User: A tyrosine on a target strand, with a binder helix and strand both resting against it, marks this site on a viral head-to-tail stopper. The binder is an 84-residue minibinder.

Target: MSVSETLTQEPEMSSTRKVQATNPHTGATTVRTSKSKVYTHALVVKQSAQESFILPAGTYTVPAKRVRGRHIRSYQTTLSFDEVVEAREESWAVWSFHTSYDAAAKAGRSEVSQSVTRNDEEKAIYGNLAAKRTPFIGDFEVVEVEVLDEGFNA

Starting binder: MSEKELALVEAARAAVSGLMRRGKPVERTVTSRFEDGEEAAVRLYRDPKGRIRAEITVGDRPPLYVRIDYDEEADTATYTEERR

A model of the two together, with the target as the first chain:
Amino acid sequence: MSVSETLTQEPEMSSTRKVQATNPHTGATTVRTSKSKVYTHALVVKQSAQESFILPAGTYTVPAKRVRGRHIRSYQTTLSFDEVVEAREESWAVWSFHTSYDAAAKAGRSEVSQSVTRNDEEKAIYGNLAAKRTPFIGDFEVVEVEVLDEGFNA
Amino acid sequence: MSEKELALVEAARAAVSGLMRRGKPVERTVTSRFEDGEEAAVRLYRDPKGRIRAEITVGDRPPLYVRIDYDEEADTATYTEERR
């Protein structure tokens, strides 16, 4: 058993739990152990396909933007080497664990929204090539986790 | 934190988030040049405990150090400014 050290002198960690999320689209399982949180749900996200390309080395202009209510003026940044972006198919993945359905759903909505924002920011710097560097999160699901047969340290 | 430092901290945070999401190494140095000609650099590295850190140098000023935490649960990167 790979957990023998947990059972020897980690006595009375009464809130330690192992949970498992099953990806409903792939059947793959992801296990999470926590000492401080009671995870009940997992966020599963749909990542967009990503085609292969090379983002050339060079100097790029970062446009002015606001960060935390402060205006930041435009500046230049340098990519010292070509960045190879490898292709990836559209896929579903278990993304994160949460203590409630509402927390997981909020995180899912945030991921969808933030993936667009991240893509727009990269596009503004690197052009349409960069729009494919960071995948969109196009959808999400929330699944209940399963308590693994830990029995003894739950 | 100055406007220039904030720009580079945010760039570091975003870079770490993108690199971690793509499973790419985070260690690198990125250079920048502001409109007034001042040069800057962000050095991303891992400390001995594997935590991601950024050393941000703007012109001749002492470096600003931040720790960047990537939260796999939320798929987000956040930063904590450390005493310089």

How are replacements judged?

Advisor: Each step is compared with the baseline, the best design so far. All structures and binding outcomes here are computed predictions, with no laboratory measurement.

User: The first step is L6E/S17A, in the binder's first helix. L6 rests against target V67, R70 and I72, while S17 has no steady contact. What happens?

Advisor: The pair is predicted to be severely damaging, leaving no reliable bound arrangement. Glutamate probably suits the hydrophobic valine and isoleucine poorly.

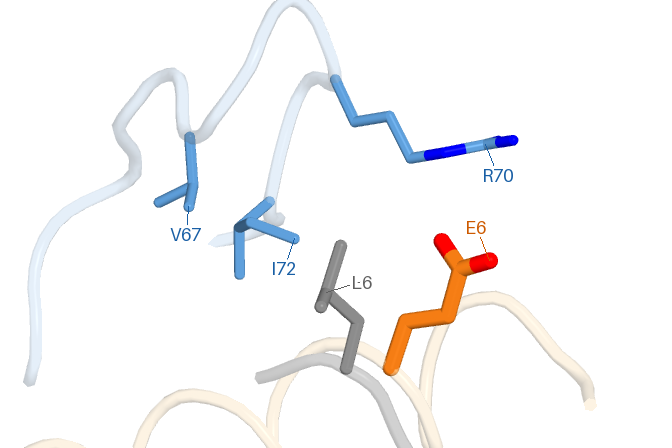
L6E beside target V67, R70 and I72, with the old side chain gray, the new orange and target residues blue. Here and below, any dashes link polar atoms that lie close in one sampled model; some don't hold up in repeat predictions, and the text doesn't count them.

User: What about A7P/S32A? Binder A7 touches target I72 and that tyrosine, Y75, which also meets S32 on the binder's first strand.

Advisor: This is predicted to be very damaging, and placement becomes uncertain. Proline may disrupt the helix, though S32A could contribute.

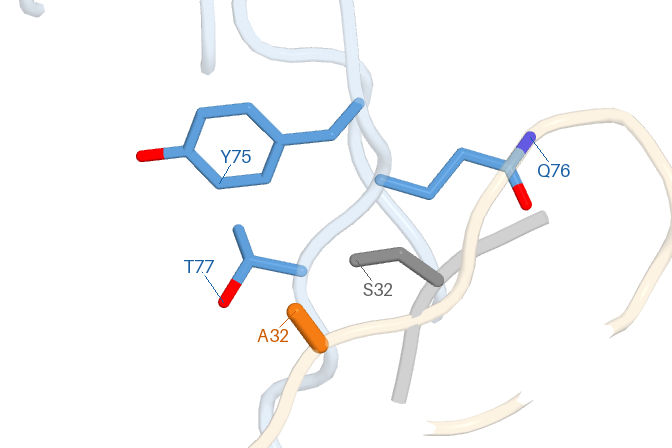
S32A near target Y75, Q76 and T77.

User: And V30L/E73I? Binder strand residue V30 grazes target T77 and T78. E73, in the binder's second helix, forms a salt bridge with target R32 and a hydrogen bond with target Y39.

Advisor: A strongly damaging effect is predicted, with no dependable complex. Isoleucine can form neither polar bond, which may be part of the cause.

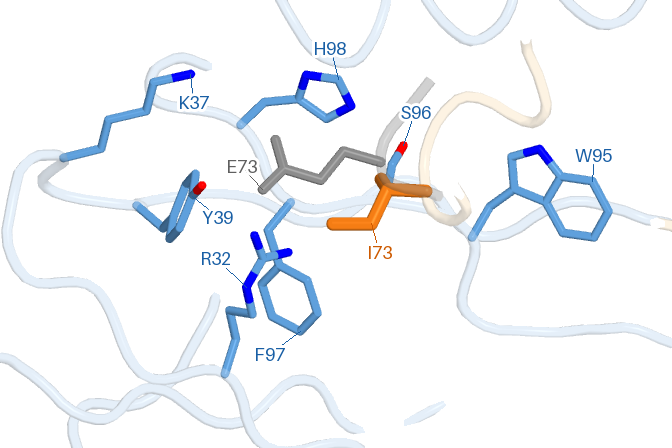
E73I overlaid on the earlier pose, near target R32, Y39 and F97.

User: How does M1P/E10F fare? The binder's M1 backbone hydrogen-bonds to target R70, and its first-helix E10 touches target V67.

Advisor: It is predicted to be highly damaging. The binder has no clear position, perhaps because proline constrains the terminus or phenylalanine fits poorly.

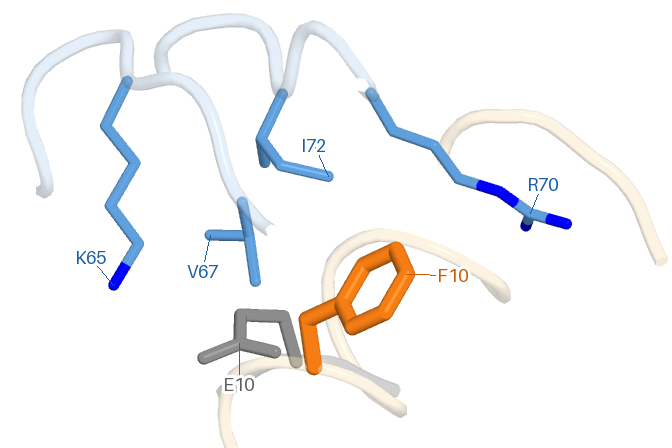
E10F near target K65, V67, R70 and I72.

User: E10A/V30A shortens binder side chains lying by target V67 and T77/T78, respectively. What follows?

Advisor: Trimming both is predicted to be severely damaging, and no trustworthy fit emerges. Lost packing or the loss of glutamate's charge might explain it.

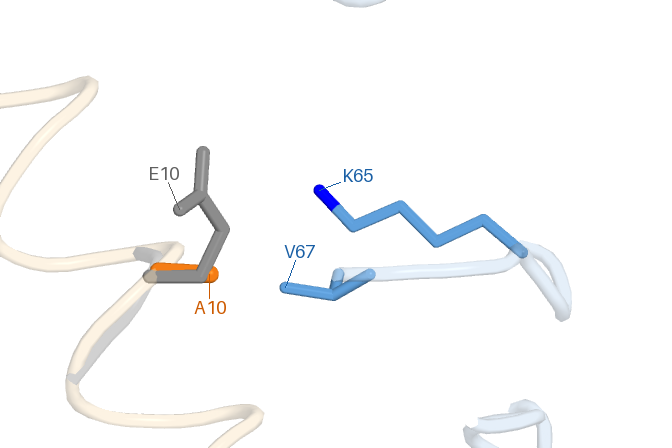
E10A overlaid on the earlier pose, beside target K65 and V67.

User: What of L6W/V30T, where the leucine meets target V67, R70 and I72 and the valine skims target T77 and T78?

Advisor: The combination is predicted to be very damaging, leaving the docking unresolved. Tryptophan is hydrophobic but may be too bulky here.

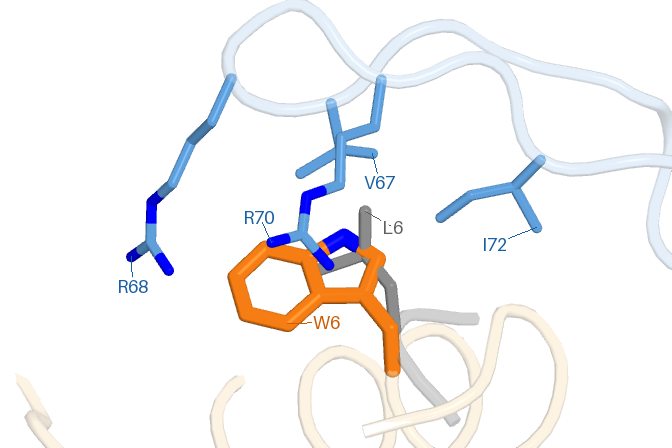
L6W among target V67, R68, R70 and I72.

User: And L6D/K24I? It replaces that same leucine and a binder loop lysine that brushes target V84 and E86.

Advisor: Predictions make this strongly damaging, without a settled complex. Aspartate plausibly shares glutamate's difficulty, placing charge against a nonpolar patch.

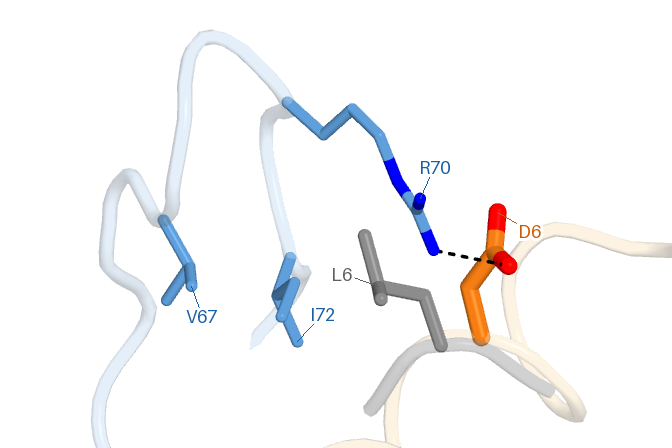
L6D beside target V67, R70 and I72.

User: M1D/A7I changes the binder residue whose backbone bonds to target R70, and the alanine against target I72 and Y75. How does it compare?

Advisor: It is predicted to be highly damaging, so the start remains the baseline. Placement is unreliable; isoleucine may crowd the alanine's space, though its effect is not isolated.

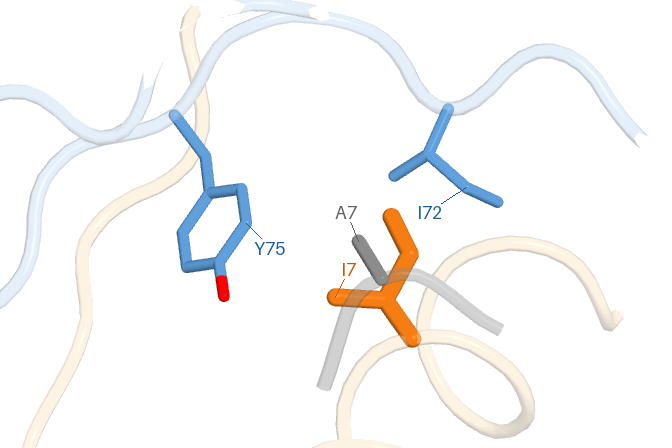
A7I beside target I72 and Y75.

User: What about E72W/E73D, in the binder's second helix? E72 has no steady partner, while E73 bonds to target R32 and Y39.

Advisor: This pair is predicted to be strongly advantageous and becomes the baseline. Binder D73 keeps both bonds, touches target F97 and hydrogen-bonds to its backbone. Binder W72 only grazes target R32, W95 and S96. The shorter acid may fit more snugly, but either replacement could be responsible.

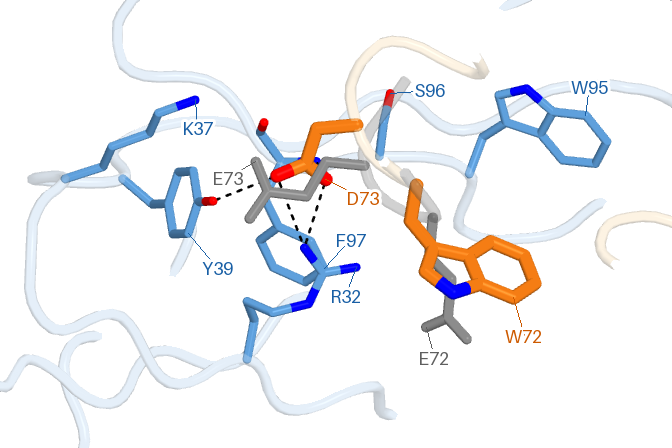
E72W/E73D near target R32, Y39, W95, S96 and F97.

User: Next is S2Y/K24N, in binder loops. S2 skims target R70, and K24 now forms a salt bridge with target E86. What results?

Advisor: The step is predicted to be very damaging. Binder Y2 still only skims, and N24 has no steady contact. Binder D73 also trades target F97 for a salt bridge with target K37. Losing the E86 pairing is a plausible cause.

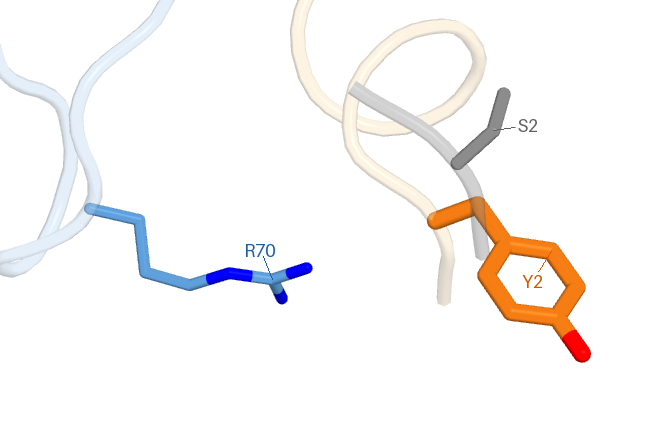
S2Y beside target R70.

User: And D75K/R84Q? D75, in the binder's second helix, pairs with target R118 but lies near the like-charged target E111. The binder's terminal R84 has no steady contact.

Advisor: Together they are predicted to be advantageous, and both carry forward. Binder K75 lies against target W95 and hydrogen-bonds to its backbone, while Q84 stays free. Binder R21 gains a salt bridge to target E111, and binder E35 meets target R73, although the A7 and D73 contacts with target I72 and F97, respectively, disappear. Relief of charge repulsion may contribute.

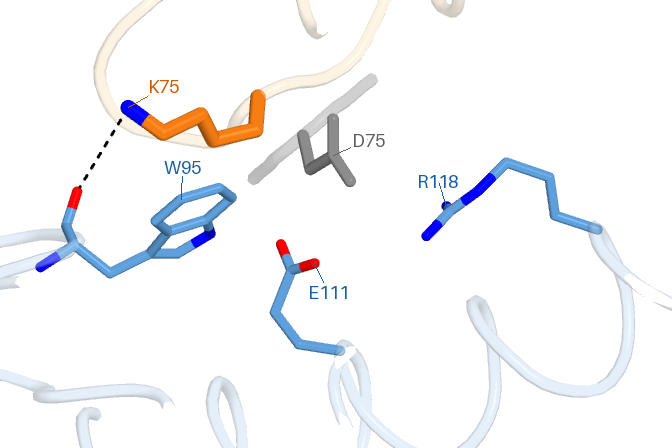
D75K near target W95, E111 and R118.

User: How about S32D/E35D? Binder S32 rests on target Y75, and loop residue E35 on target R73.

Advisor: A severely damaging result is predicted, with no credible docking. A charge against the aromatic ring is probably unfavorable.

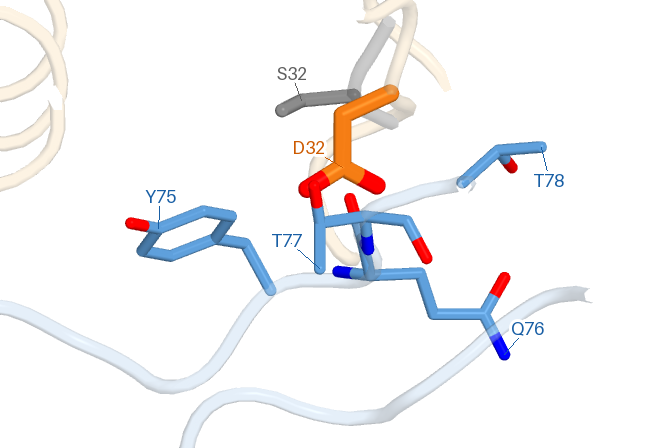
S32D overlaid on the earlier pose, near target Y75, Q76, T77 and T78.

User: What does R21G/R33K do? The binder's first-helix R21 pairs with target E111 near target R118, and its R33 bonds backbone to backbone with target Q76.

Advisor: It is predicted to be damaging. Binder K33 keeps the backbone bond, but G21 has no steady contact and E35 leaves target R73. The lost salt bridge, or glycine loosening the helix, could account for it.

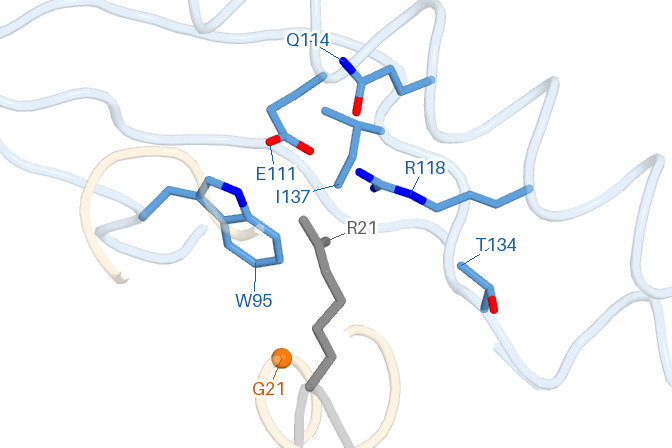
R21G near target W95, E111 and R118.

User: And L6R/K49R? Binder L6 still sits against target V67, R70 and I72; loop residue K49 has no steady partner.

Advisor: These replacements are predicted to be highly damaging, leaving the binder's position uncertain. As with the other replacements of L6, the patch seems to prefer a medium-sized nonpolar side chain.

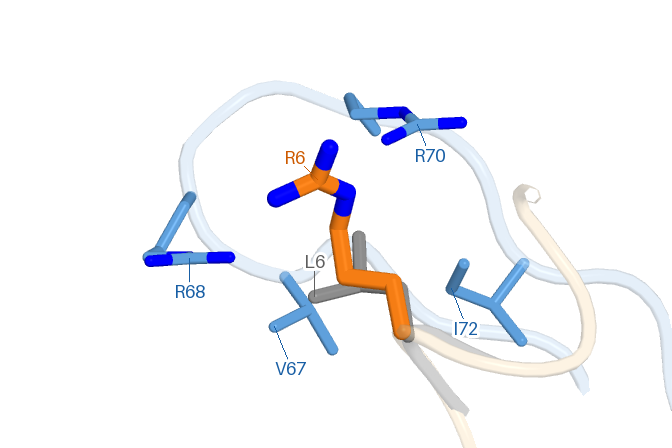
L6R overlaid on the earlier pose, among target V67, R68, R70 and I72.

User: What about R28K/D71F, in the binder's first strand and a loop? Neither original residue steadily touches the target.

Advisor: The pair is predicted to be advantageous and joins the baseline. The binder shifts, and K28 forms a salt bridge with target E83, though near the positive target R133. Binder F71 has no steady contact. Binder A7 regains target I72, A14 meets target R118, and the R21 backbone bonds to target Q47. The salt bridges to target E111 and R32 go, as does the hydrogen bond to target W95. The benefit may come from the whole rearrangement.

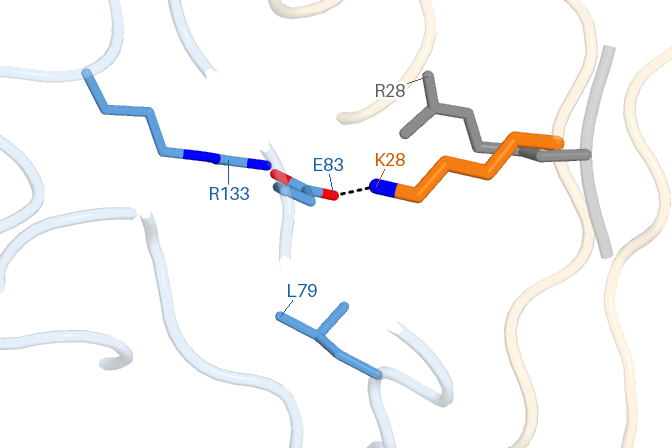
R28K near target L79, E83 and R133, with the old binder overlaid on the new pose.

User: How does F34E/F71I fare? Binder strand residue F34 leans on target Y75, while F71 lacks a steady partner.

Advisor: It is predicted to be strongly damaging, with no convincing complex. Losing ring-against-ring packing is a likely factor.

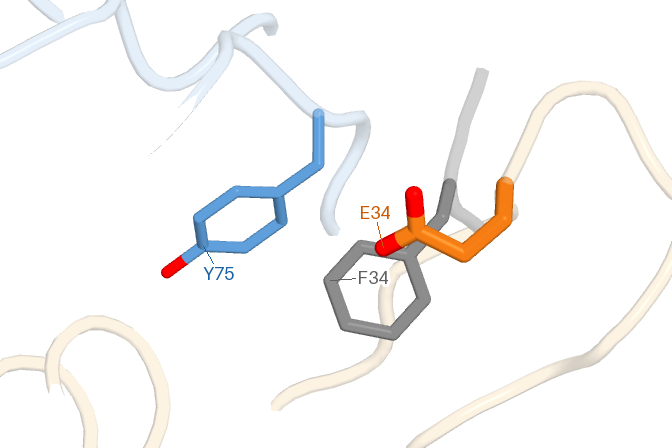
F34E overlaid on the earlier pose, beside target Y75.

User: And R33N/F71M, replacing the arginine whose backbone pairs with target Q76, and that same loop phenylalanine?

Advisor: This step is predicted to be very damaging, and placement is unresolved. Asparagine favors strands less than arginine does, which may weaken the pairing. Binder F71 could matter too, though its contacts do not explain how.

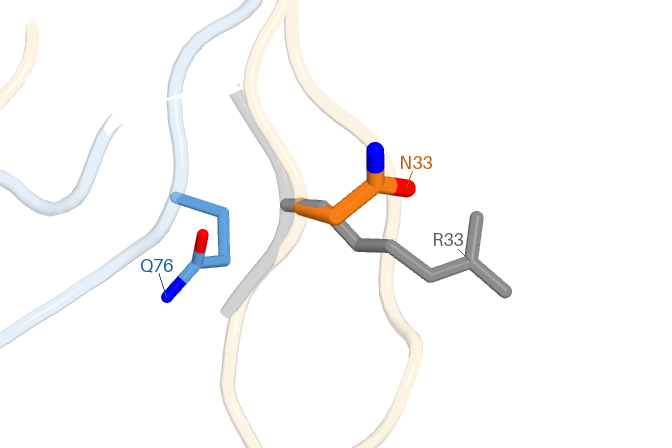
R33N beside target Q76.

User: Which design ranks best overall?

Advisor: The one carrying R28K/D71F/E72W/E73D/D75K/R84Q, a set predicted to be strongly advantageous over the start, with a confidently modelled interface.

Final binder: MSEKELALVEAARAAVSGLMRRGKPVEKTVTSRFEDGEEAAVRLYRDPKGRIRAEITVGDRPPLYVRIDYFWDAKTATYTEERQ

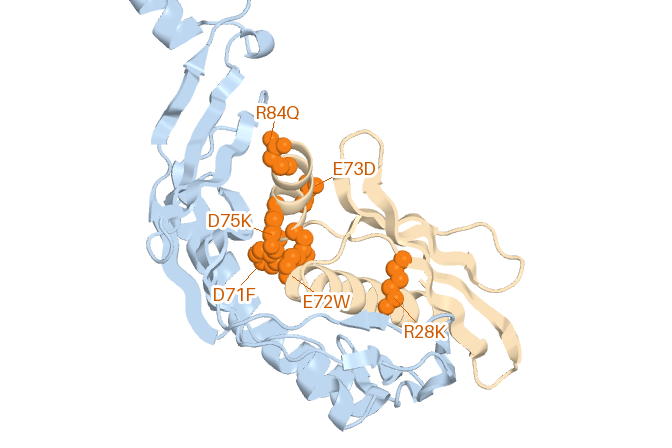
The final complex, with the target pale blue, the binder pale orange and side chains that differ from the start as orange spheres.

User: What does this target want from a binder?

Advisor: The predictions favor a medium hydrophobic side chain at binder position 6 against target V67 and I72, with small binder residues at 7 and 32 and an aromatic at 34 around target Y75. They favor strand-forming residues at binder 31 and 33, whose backbones pair with target T78 and Q76.

In the final model, binder R21 reaches target W95, N119 and I137, while binder E3, E10, R22 and K28 complement the charges of target R73, R68, E122 and E83, respectively. Binder F71, W72, D73 and K75 arrive in favorable steps, although the final contacts do not explain their value.

The predictions disfavor charge or great bulk at binder 6, proline or branching at 7, acids facing target Y75, and glycine at binder 21. Because the replacements all come in pairs, each single-position preference remains an inference.